Engineer: A phenylalanine on a target loop sits at the centre of this site, surrounded by the binder's aromatic rings. The target is a transcriptional regulator from Ignavibacteria, or possibly one domain of it, and the binder is a nanobody, numbered sequentially along its chain.

Target: MKNKFALVFFLLSFYANQLFSQQGEYPLVSVPQTHDRDIPSGWLLGGSNPQDYAVGVDLGENVSGYASAYLKAVSSKPVGFVTLMQNFKANNYRAQRIKLSASIKTKYLAGWAALWMRVNDIGGKPLSFDDMRNRPLVGTSEWTMVEVVLDVPSISDEISFGLLLQGKGQIWIDNIKISIVNNDVPVTDVLKNKSESYSPKNLDFEE

Starting binder: QVQLVESGGGLVQPGRSLRLSCAASGYTFGLFFSAWYRQAPGKQRELVASIFMFSFINYADSVKGRFTISRDNGKNTVYLQMNSLKPEDTAVYYCNVDFLDYWGQGTQVTVSS

Structure prediction before any mutation:
């Protein structure tokens, strides 16, 4: 999906909500711009119920530089999830193994959170994927390094990644890096079932 | 042009089942998010079920154990299996994909004796 289309979608939703909330009270007062909904430049906000969450930049929390991004539940009973994410073309990473790393801080997570990444082909079929389902972020933790490691097959078209929050609490992310790593670094791909075989092996008896 | 067409609603007695379908045309689900929402008269639209990617599945508490979301990428279709229907499930049901701010006409589900 094109980033320009997603940005226009969110901006239109924002403007519609502002206009609707102001119809019964023509403004003699400037409409407040909440910084809790400030999507960082270059990022996309998604989710099943993003209105139950806030996103923003925290100038008082960071590992590097002067700021970090955060997701926070703002409902007492949040439904669904929110994600702060990006998409980019896989071209420079094909036939490579990549590592997504980030520093993550959490407070009072009652549900769970994750750093996630997906690699897909041109038709949208997932080729490799990790949403940390076997090691979700929970509770309260000071800044900790989190890593996702995936293969990017030669047929890959797009890579998506992000930070996800489901339920109460707040999560911060900083110091995000994507790097090419060698095959000595084990993958964290949750799609691989290493015990299953989907094709025959050693048919020419030369392995 | 993207079109989302919900179908499969109807009038049913409590305890019966319905299966909703959401078919896309002009768009191949690419398909990191699929969801069903519902809106009863006088209420806000609420999440019923969602799939993020293919493994992160959520249900509203009121439908857990009764409803199942699924998806067939080959048919470009999202489904909602609704079992043990109750009068409080009465609503217009809408699908959503890939976080688009686009909504079809929906499909009416009415559960009454």
């Amino acid at each position: 999906m094109k980033n320009k289309f997603a940005l226009v979608f969110f901006l239109l939703s924002f403007y519609a909500n502002q206009l609707f909330s102001q119809q019964g009270e023509y403004p003699l007062v400037s409409v407040p711009q909440t910084h809790d909904r400030d999507i960082p430049s270059g990022w996309l906000l998604g989710g099943s119920n993003p209105q139950d969450y806030a996103v923003g930049v925290d100038l008082g929390e960071n590992v590097s530089g002067y700021a970090s991004a955060y997701l926070k539940a703002v409902s007492s009973k949040p439904v669904g999830f929110v994600t702060l994410m990006q998409n980019f073309k896989a071209n420079n990473y094909r036939a490579q193994r990549i590592k997504l790393s980030a520093s993550i801080k959490t407070k009072y997570l009652a549900g769970w959170a994750a750093l996630w990444m997906r690699v897909n082909d041109i038709g949208g079929k997932p080729l490799s994927f990790d949403d940390m389902r076997n090691r979700p972020l929970v509770g309260t933790s000071e800044w900790t390094m989190v890593e996702v490691v995936l293969d990017v097959p030669s047929i890959s078209d797009e890579i998506s990644f992000g930070l996800l929050l489901q339920g109460k609490g707040q999560i911060w992310i900083d110091n995000i890096k994507i790097s090419i790593v060698n095959n000595d670094v084990p993958v964290t791909d949750v799609l691989k079932n290493k015990s299953e075989s989907y094709s025959p092996k050693n048919l020419d008896f030369e392995e | 042009q993207v079109q989302l067409v919900e179908s499969g609603g109807g009038l049913v007695q409590p305890g019966r089942s319905l299966r909703l379908s959401c078919a896309a045309s002009g768009y191949t689900f690419g398909l990191f998010f699929s969801a069903w929402y519902r809106q009863a008269p006088g209420k806000q639209r609420e999440l019923v079920a969602s799939i993020f990617m293919f493994s992160f599945i959520n249900y509203a508490d009121s439908v857990k154990g009764r409803f199942t979301i699924s998806r067939d990428n080959g048919k470009n279709t999202v489904y909602l299996q609704m079992n043990s229907l109750k009068p409080e499930d009465t609503a217009v049901y809408y699908c959503n994909v890939d976080f688009l701010d686009y909504w079809g006409q929906g499909t009416q589900v009415t559960v009454s004796s």

Analyst: That is the target's F81, met by the binder's F33 in CDR1, F52 and F56 in CDR2, and F99 in CDR3. Every structure and binding outcome here is computed, and none is measured.

Engineer: The start is our running best. Would the binder bind better or worse after S50R, F54M and L100V?

Analyst: Far worse, by prediction, with no reliable pose. In CDR2, F54 rests against the target's P126, F129 and L191, while S50 grazes its S48 and F81. L100 in CDR3 hardly reaches the target. Arginine may crowd the space beside F81, but the swaps can't be judged separately.

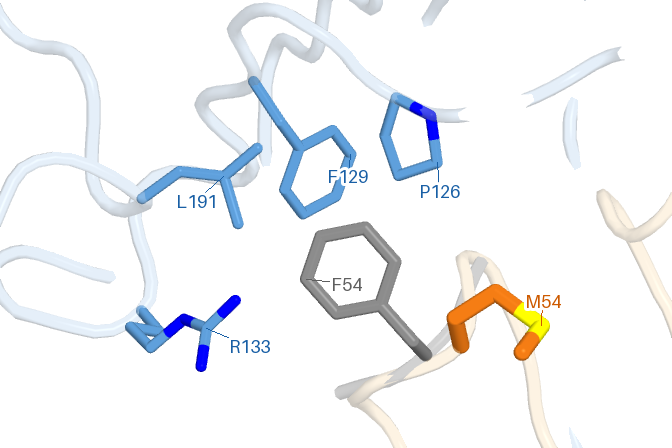
F54M overlaid on the earlier pose near the target's P126, F129 and L191, with the old side chain gray, the new one orange and target residues blue. Throughout, dashed lines are the polar contacts of just the one model drawn; the text goes by what most predictions agree on, which may be fewer bonds.

Engineer: Hypothetically, would S55V in CDR2 make binding worse or better?

Analyst: Neither, in the model. Serine hydrogen-bonds to the target's D131 and R133, whereas valine packs against F129 and R133. The pose shifts, and the binder's F56 exchanges the target's F81 and Q166 for D131. Packing may roughly repay the lost bonds. We keep serine.

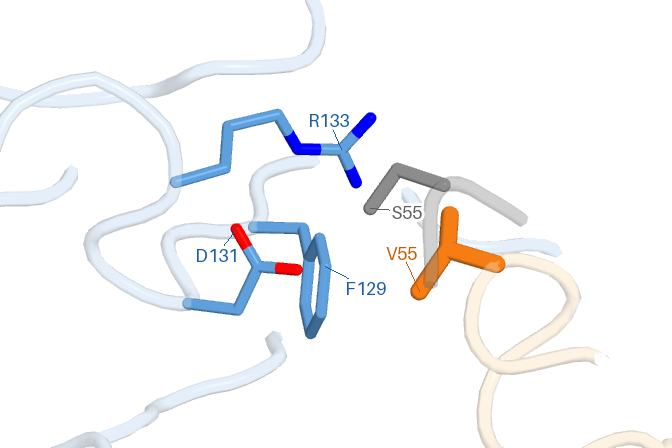
S55V beside the target's F129, D131 and R133.

Engineer: Does M53R, also in CDR2, leave binding unchanged?

Analyst: No, predicted binding falls steeply, and no dependable pose emerges. Methionine lies against the target's W116, R118 and F129. Arginine would bring a positive charge into that largely greasy patch, next to another arginine, which probably explains the loss.

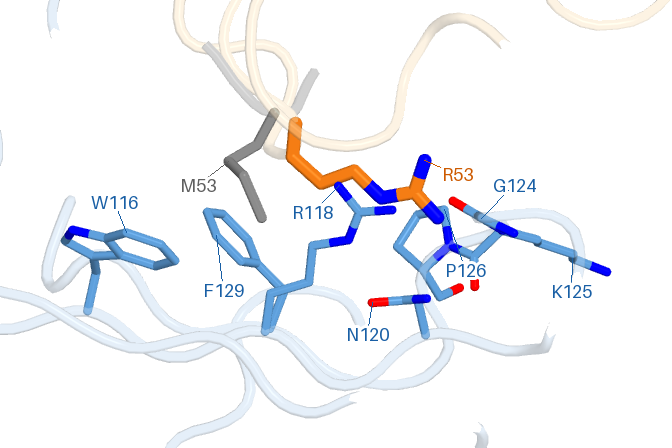
M53R overlaid on the earlier pose near the target's W116, R118 and F129.

Engineer: Judge the variant with F52D, F54P and F99A. Does binding drop?

Analyst: Yes, it is predicted to drop sharply, leaving the pose unresolved. Along with the ring at 54, it removes F52 from the target's F81, W116 and L164, and F99 from its G46, G47, F81, T83 and M85. That sacrifices much hydrophobic surface, and proline may also distort CDR2.

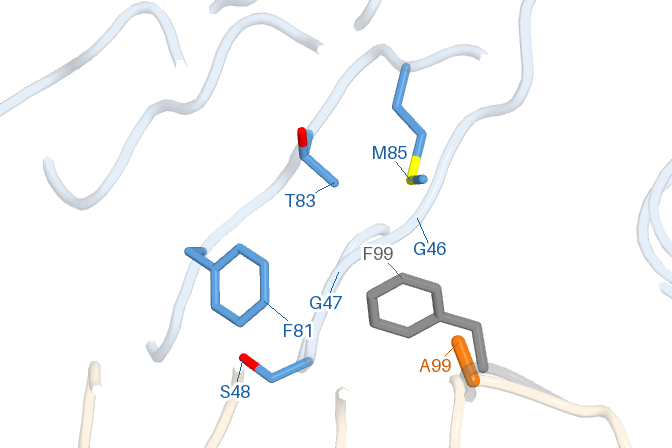
F99A overlaid on the earlier pose near the target's G46, G47, F81, T83 and M85.

Engineer: Would you expect N58I in CDR2 to loosen the binder's hold?

Analyst: No, the modelled hold tightens. Asparagine hydrogen-bonds to the target's Q166. With a shift in pose, isoleucine settles against its G80 and F81 instead. Covering more of that aromatic loop seems worth more than the hydrogen bond, which water can also supply. This becomes the running best.

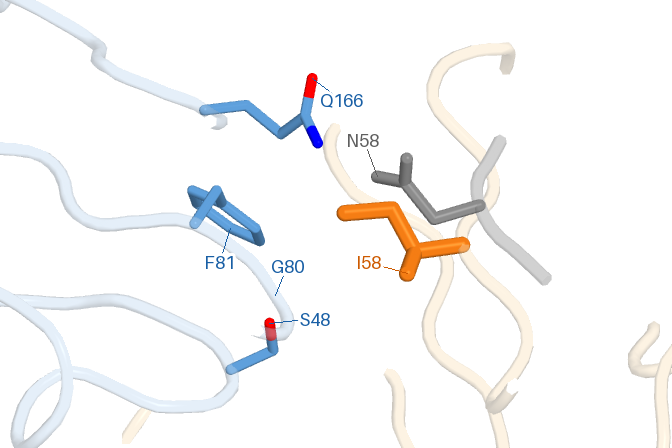
N58I with the target's G80, F81 and Q166.

Engineer: Is the variant with F56A, I58T and L100T an upgrade or a downgrade?

Analyst: A predicted downgrade. F56 packs against the target's F81, W112, L164 and Q166, while alanine makes no lasting contact. Threonine at 58 only brushes the target's G80 and Q166, and neither residue at 100 engages steadily. The pose moves, and thinner packing around F81 is the likely cost.

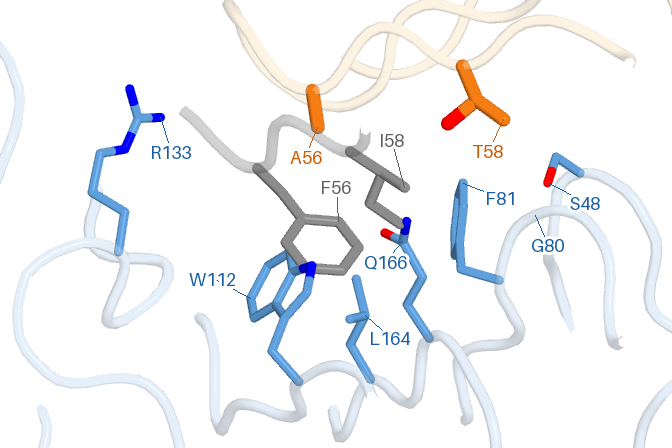
F56A and I58T near the target's G80, F81, W112, L164 and Q166.

Engineer: Would it bind better or worse after L31A, L100G and D101N?

Analyst: Worse, the prediction says. L31 in CDR1 makes a backbone hydrogen bond to the target's R118, whereas alanine merely skims R118 and P126. In CDR3, position 101 loses a faint touch on the target's P27, and 100 still has no steady partner. The shifted pose lets the binder's T28 bond to the target's G123 backbone and pack against G124, apparently without making up the difference.

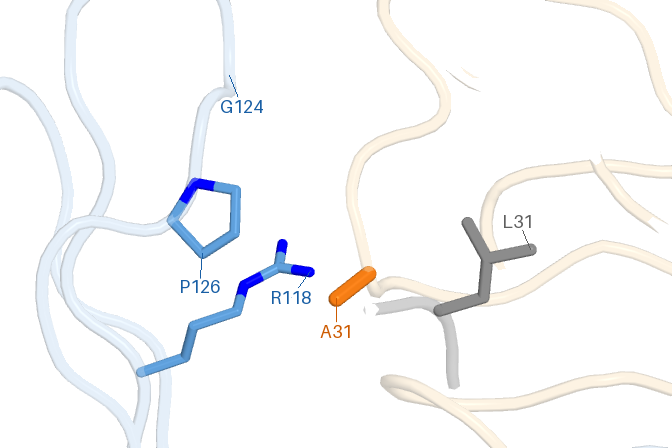
L31A near the target's R118, G124 and P126.

Engineer: Would F32W, F52L and N96D make binding worse or better?

Analyst: Much worse, as computed, with no trustworthy pose. F32 in CDR1 leans on the target's M85 and R118, where tryptophan may be too bulky. Leucine at 52 would offer less surface to the target's F81 and W116. N96 in CDR3 has no steady contact, though a new charge could disturb the loop. Any of these could contribute.

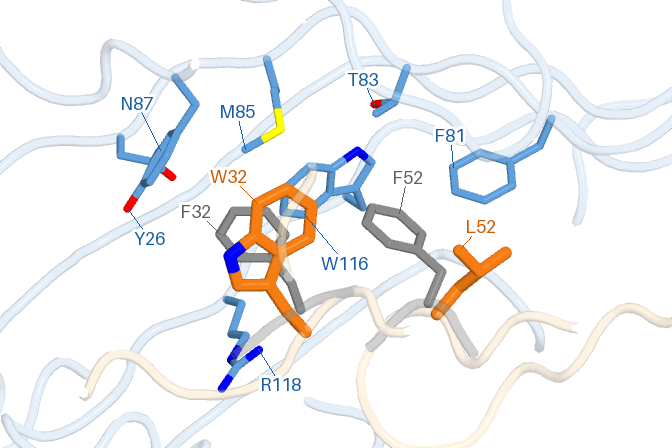
F32W and F52L overlaid on the earlier pose near the target's F81, M85, W116 and R118.

Engineer: Do F29S, M53L and S55D leave binding unchanged?

Analyst: No, predicted binding goes up, making this the running best. Aspartate at 55 turns a hydrogen bond with the target's R133 into a salt bridge, despite the like charge of nearby D131. Leucine at 53 keeps the target's W116 and F129 but leaves R118. Position 29 in CDR1 touches only lightly either way. As the pose adjusts, the binder's G30 gains a backbone bond to the target's G123, and its L31 loses the one to R118. The salt bridge plausibly helps, but no swap is isolated.

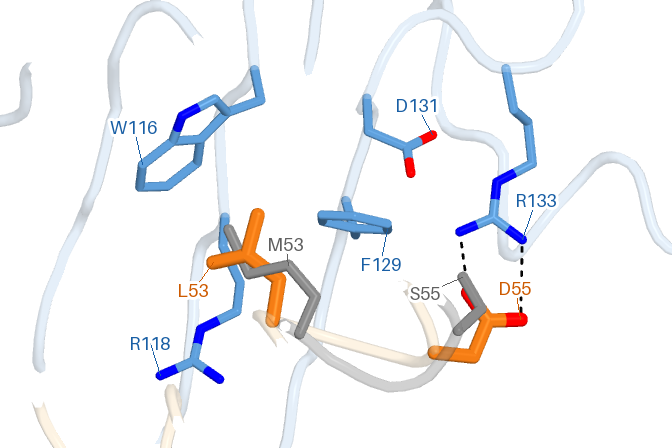
M53L and S55D with the target's W116, R118, F129, D131 and R133.

Engineer: Judge T28D, F32R and D101S together. Does binding drop?

Analyst: Yes, it drops in the model. Arginine at 32 keeps the target's M85 and adds a salt bridge to its E158, but it replaces a ring that sits beside the target's positive R118. Position 28 in CDR1 stays marginal, 101 has no steady contact, and the pose shifts. A new salt bridge doesn't guarantee a net gain.

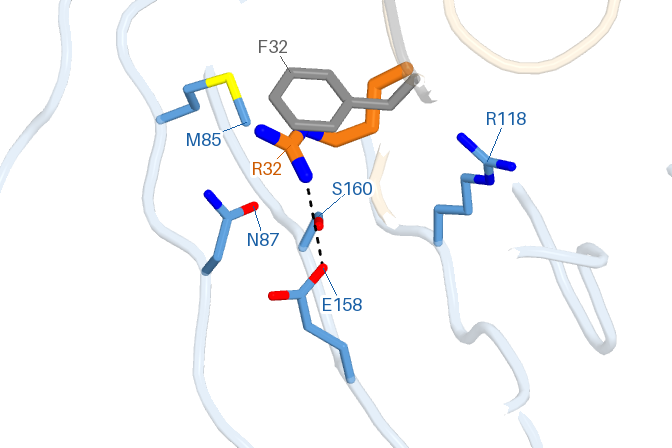
F32R near the target's M85, R118 and E158.

Engineer: Would you expect L100S alone to loosen the hold?

Analyst: Yes, the computed hold loosens. Neither side chain contacts the target steadily, so direct contacts don't explain it. The pose shifts and the backbone bond from the binder's G30 to the target's G123 disappears, suggesting an indirect effect.

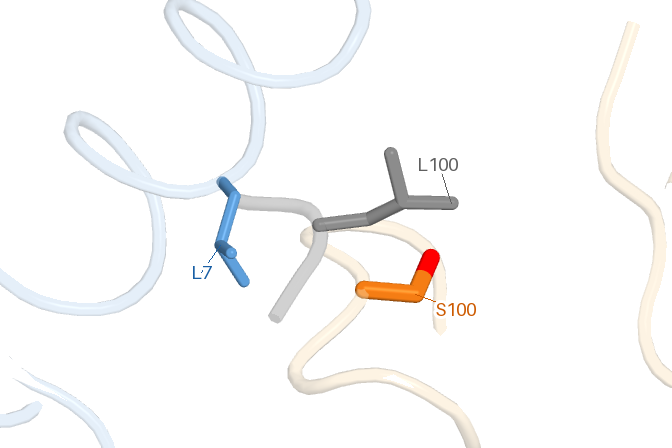
L100S with the target's L7.

Engineer: Is F52R an upgrade or a downgrade?

Analyst: A large predicted downgrade, with no convincing pose. F52 nestles among the target's F81, T83, W116 and L164. Burying arginine there would probably strip water from its charge with no acidic partner to compensate.

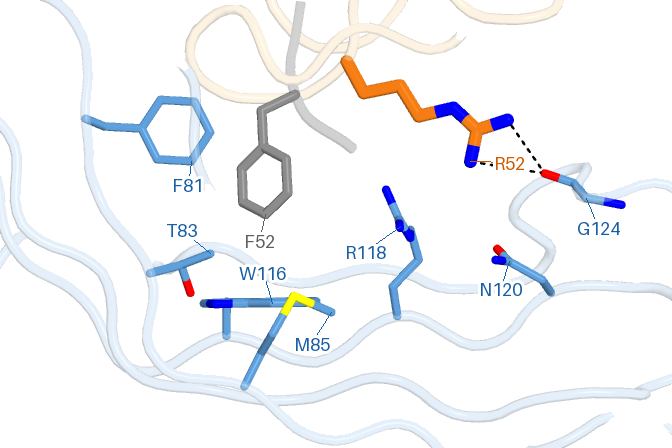
F52R near the target's F81, T83 and W116.

Engineer: Would the binder bind better or worse after F99D?

Analyst: Far worse, by prediction, and again the pose is uncertain. The ring lies over the target's G46 and G47, reaching F81, T83 and M85. Glycines leave a flat stretch of strand exposed, which a ring can cover and a short, charged aspartate presumably cannot.

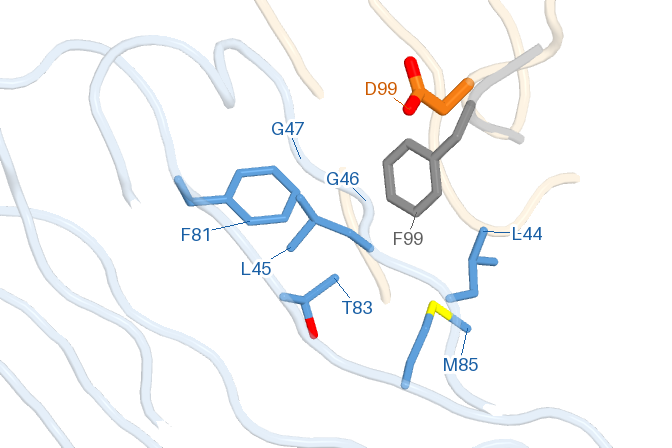
F99D overlaid on the earlier pose near the target's G46, G47, F81, T83 and M85.

Engineer: Would F54I, D98N and L100S make binding worse or better?

Analyst: Better, in the model, so this becomes the running best. Isoleucine keeps the target's P126 and F129 and gives up L191. CDR3 positions 98 and 100 have no steady contact before or after. The pose shifts, and the binder's G30 loses its bond to the target's G123. Since L100S alone fares worse, the gain presumably comes from the other swaps or the combination.

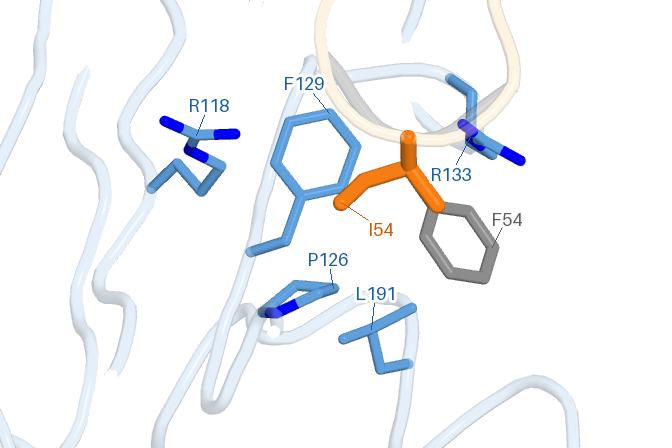
F54I near the target's P126, F129 and L191.

Engineer: Does I54F leave binding unchanged?

Analyst: No, predicted binding goes down a long way. In a shifted pose, phenylalanine regains the target's L191 and keeps F129 but loses P126. This isolates position 54: alongside the binder's N98 and S100, isoleucine is strongly preferred, perhaps for its fit against P126. Earlier designs accommodate phenylalanine, so the preference may depend on that setting.

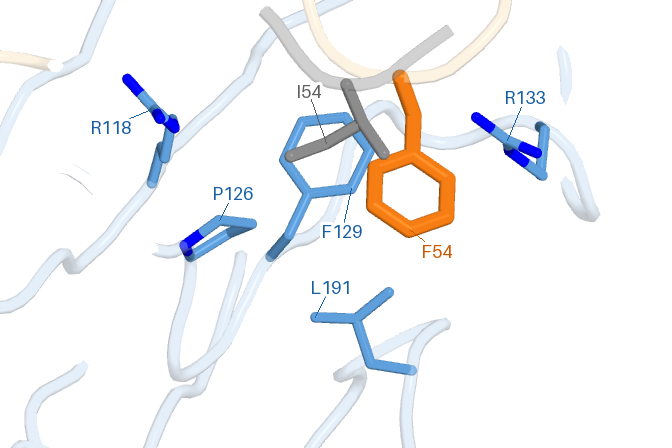
I54F near the target's P126, F129 and L191.

Engineer: Which design comes out best overall?

Analyst: The one carrying F29S, M53L, F54I, S55D, N58I, D98N and L100S. It is predicted to bind far better than the start, with a confidently modelled interface.

Final binder: QVQLVESGGGLVQPGRSLRLSCAASGYTSGLFFSAWYRQAPGKQRELVASIFLIDFIIYADSVKGRFTISRDNGKNTVYLQMNSLKPEDTAVYYCNVNFSDYWGQGTQVTVSS

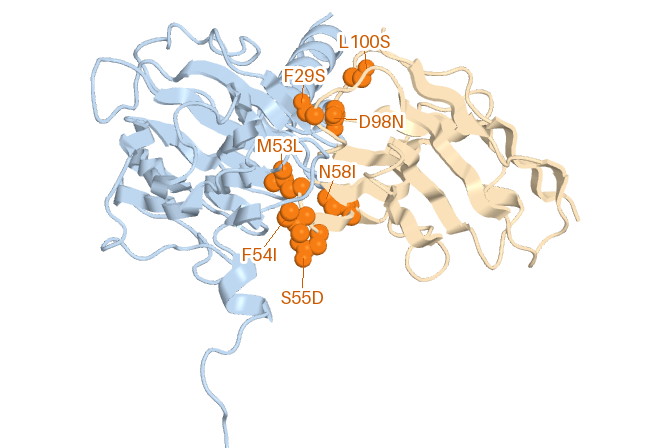
The final complex, with the target pale blue, the binder pale orange and side chains that differ from the start as orange spheres.

Engineer: So what does this target want from a binder?

Analyst: The predictions favor hydrophobic cover around its F81. That means rings at binder positions 52 and 99, probably at 56 too, and isoleucine at 58. The binder's F32 and F33, and its framework Y37 and L47, complete the surface from the target's M85 to S48 and V79, though only F32 among them is varied.

Along the target's W116, P126 and F129, they favor uncharged, greasy side chains, with leucine or methionine at binder position 53 and, in the final setting, isoleucine at 54. Charge appears to suit the edge, where the binder's D55 pairs with the target's R133.

They disfavor arginine at binder positions 52 and 53, aspartate at 99, and removing several rings together. Even a residue with no steady contact, such as the binder's 100, can alter predicted binding, so each swap needs judging in the design that carries it.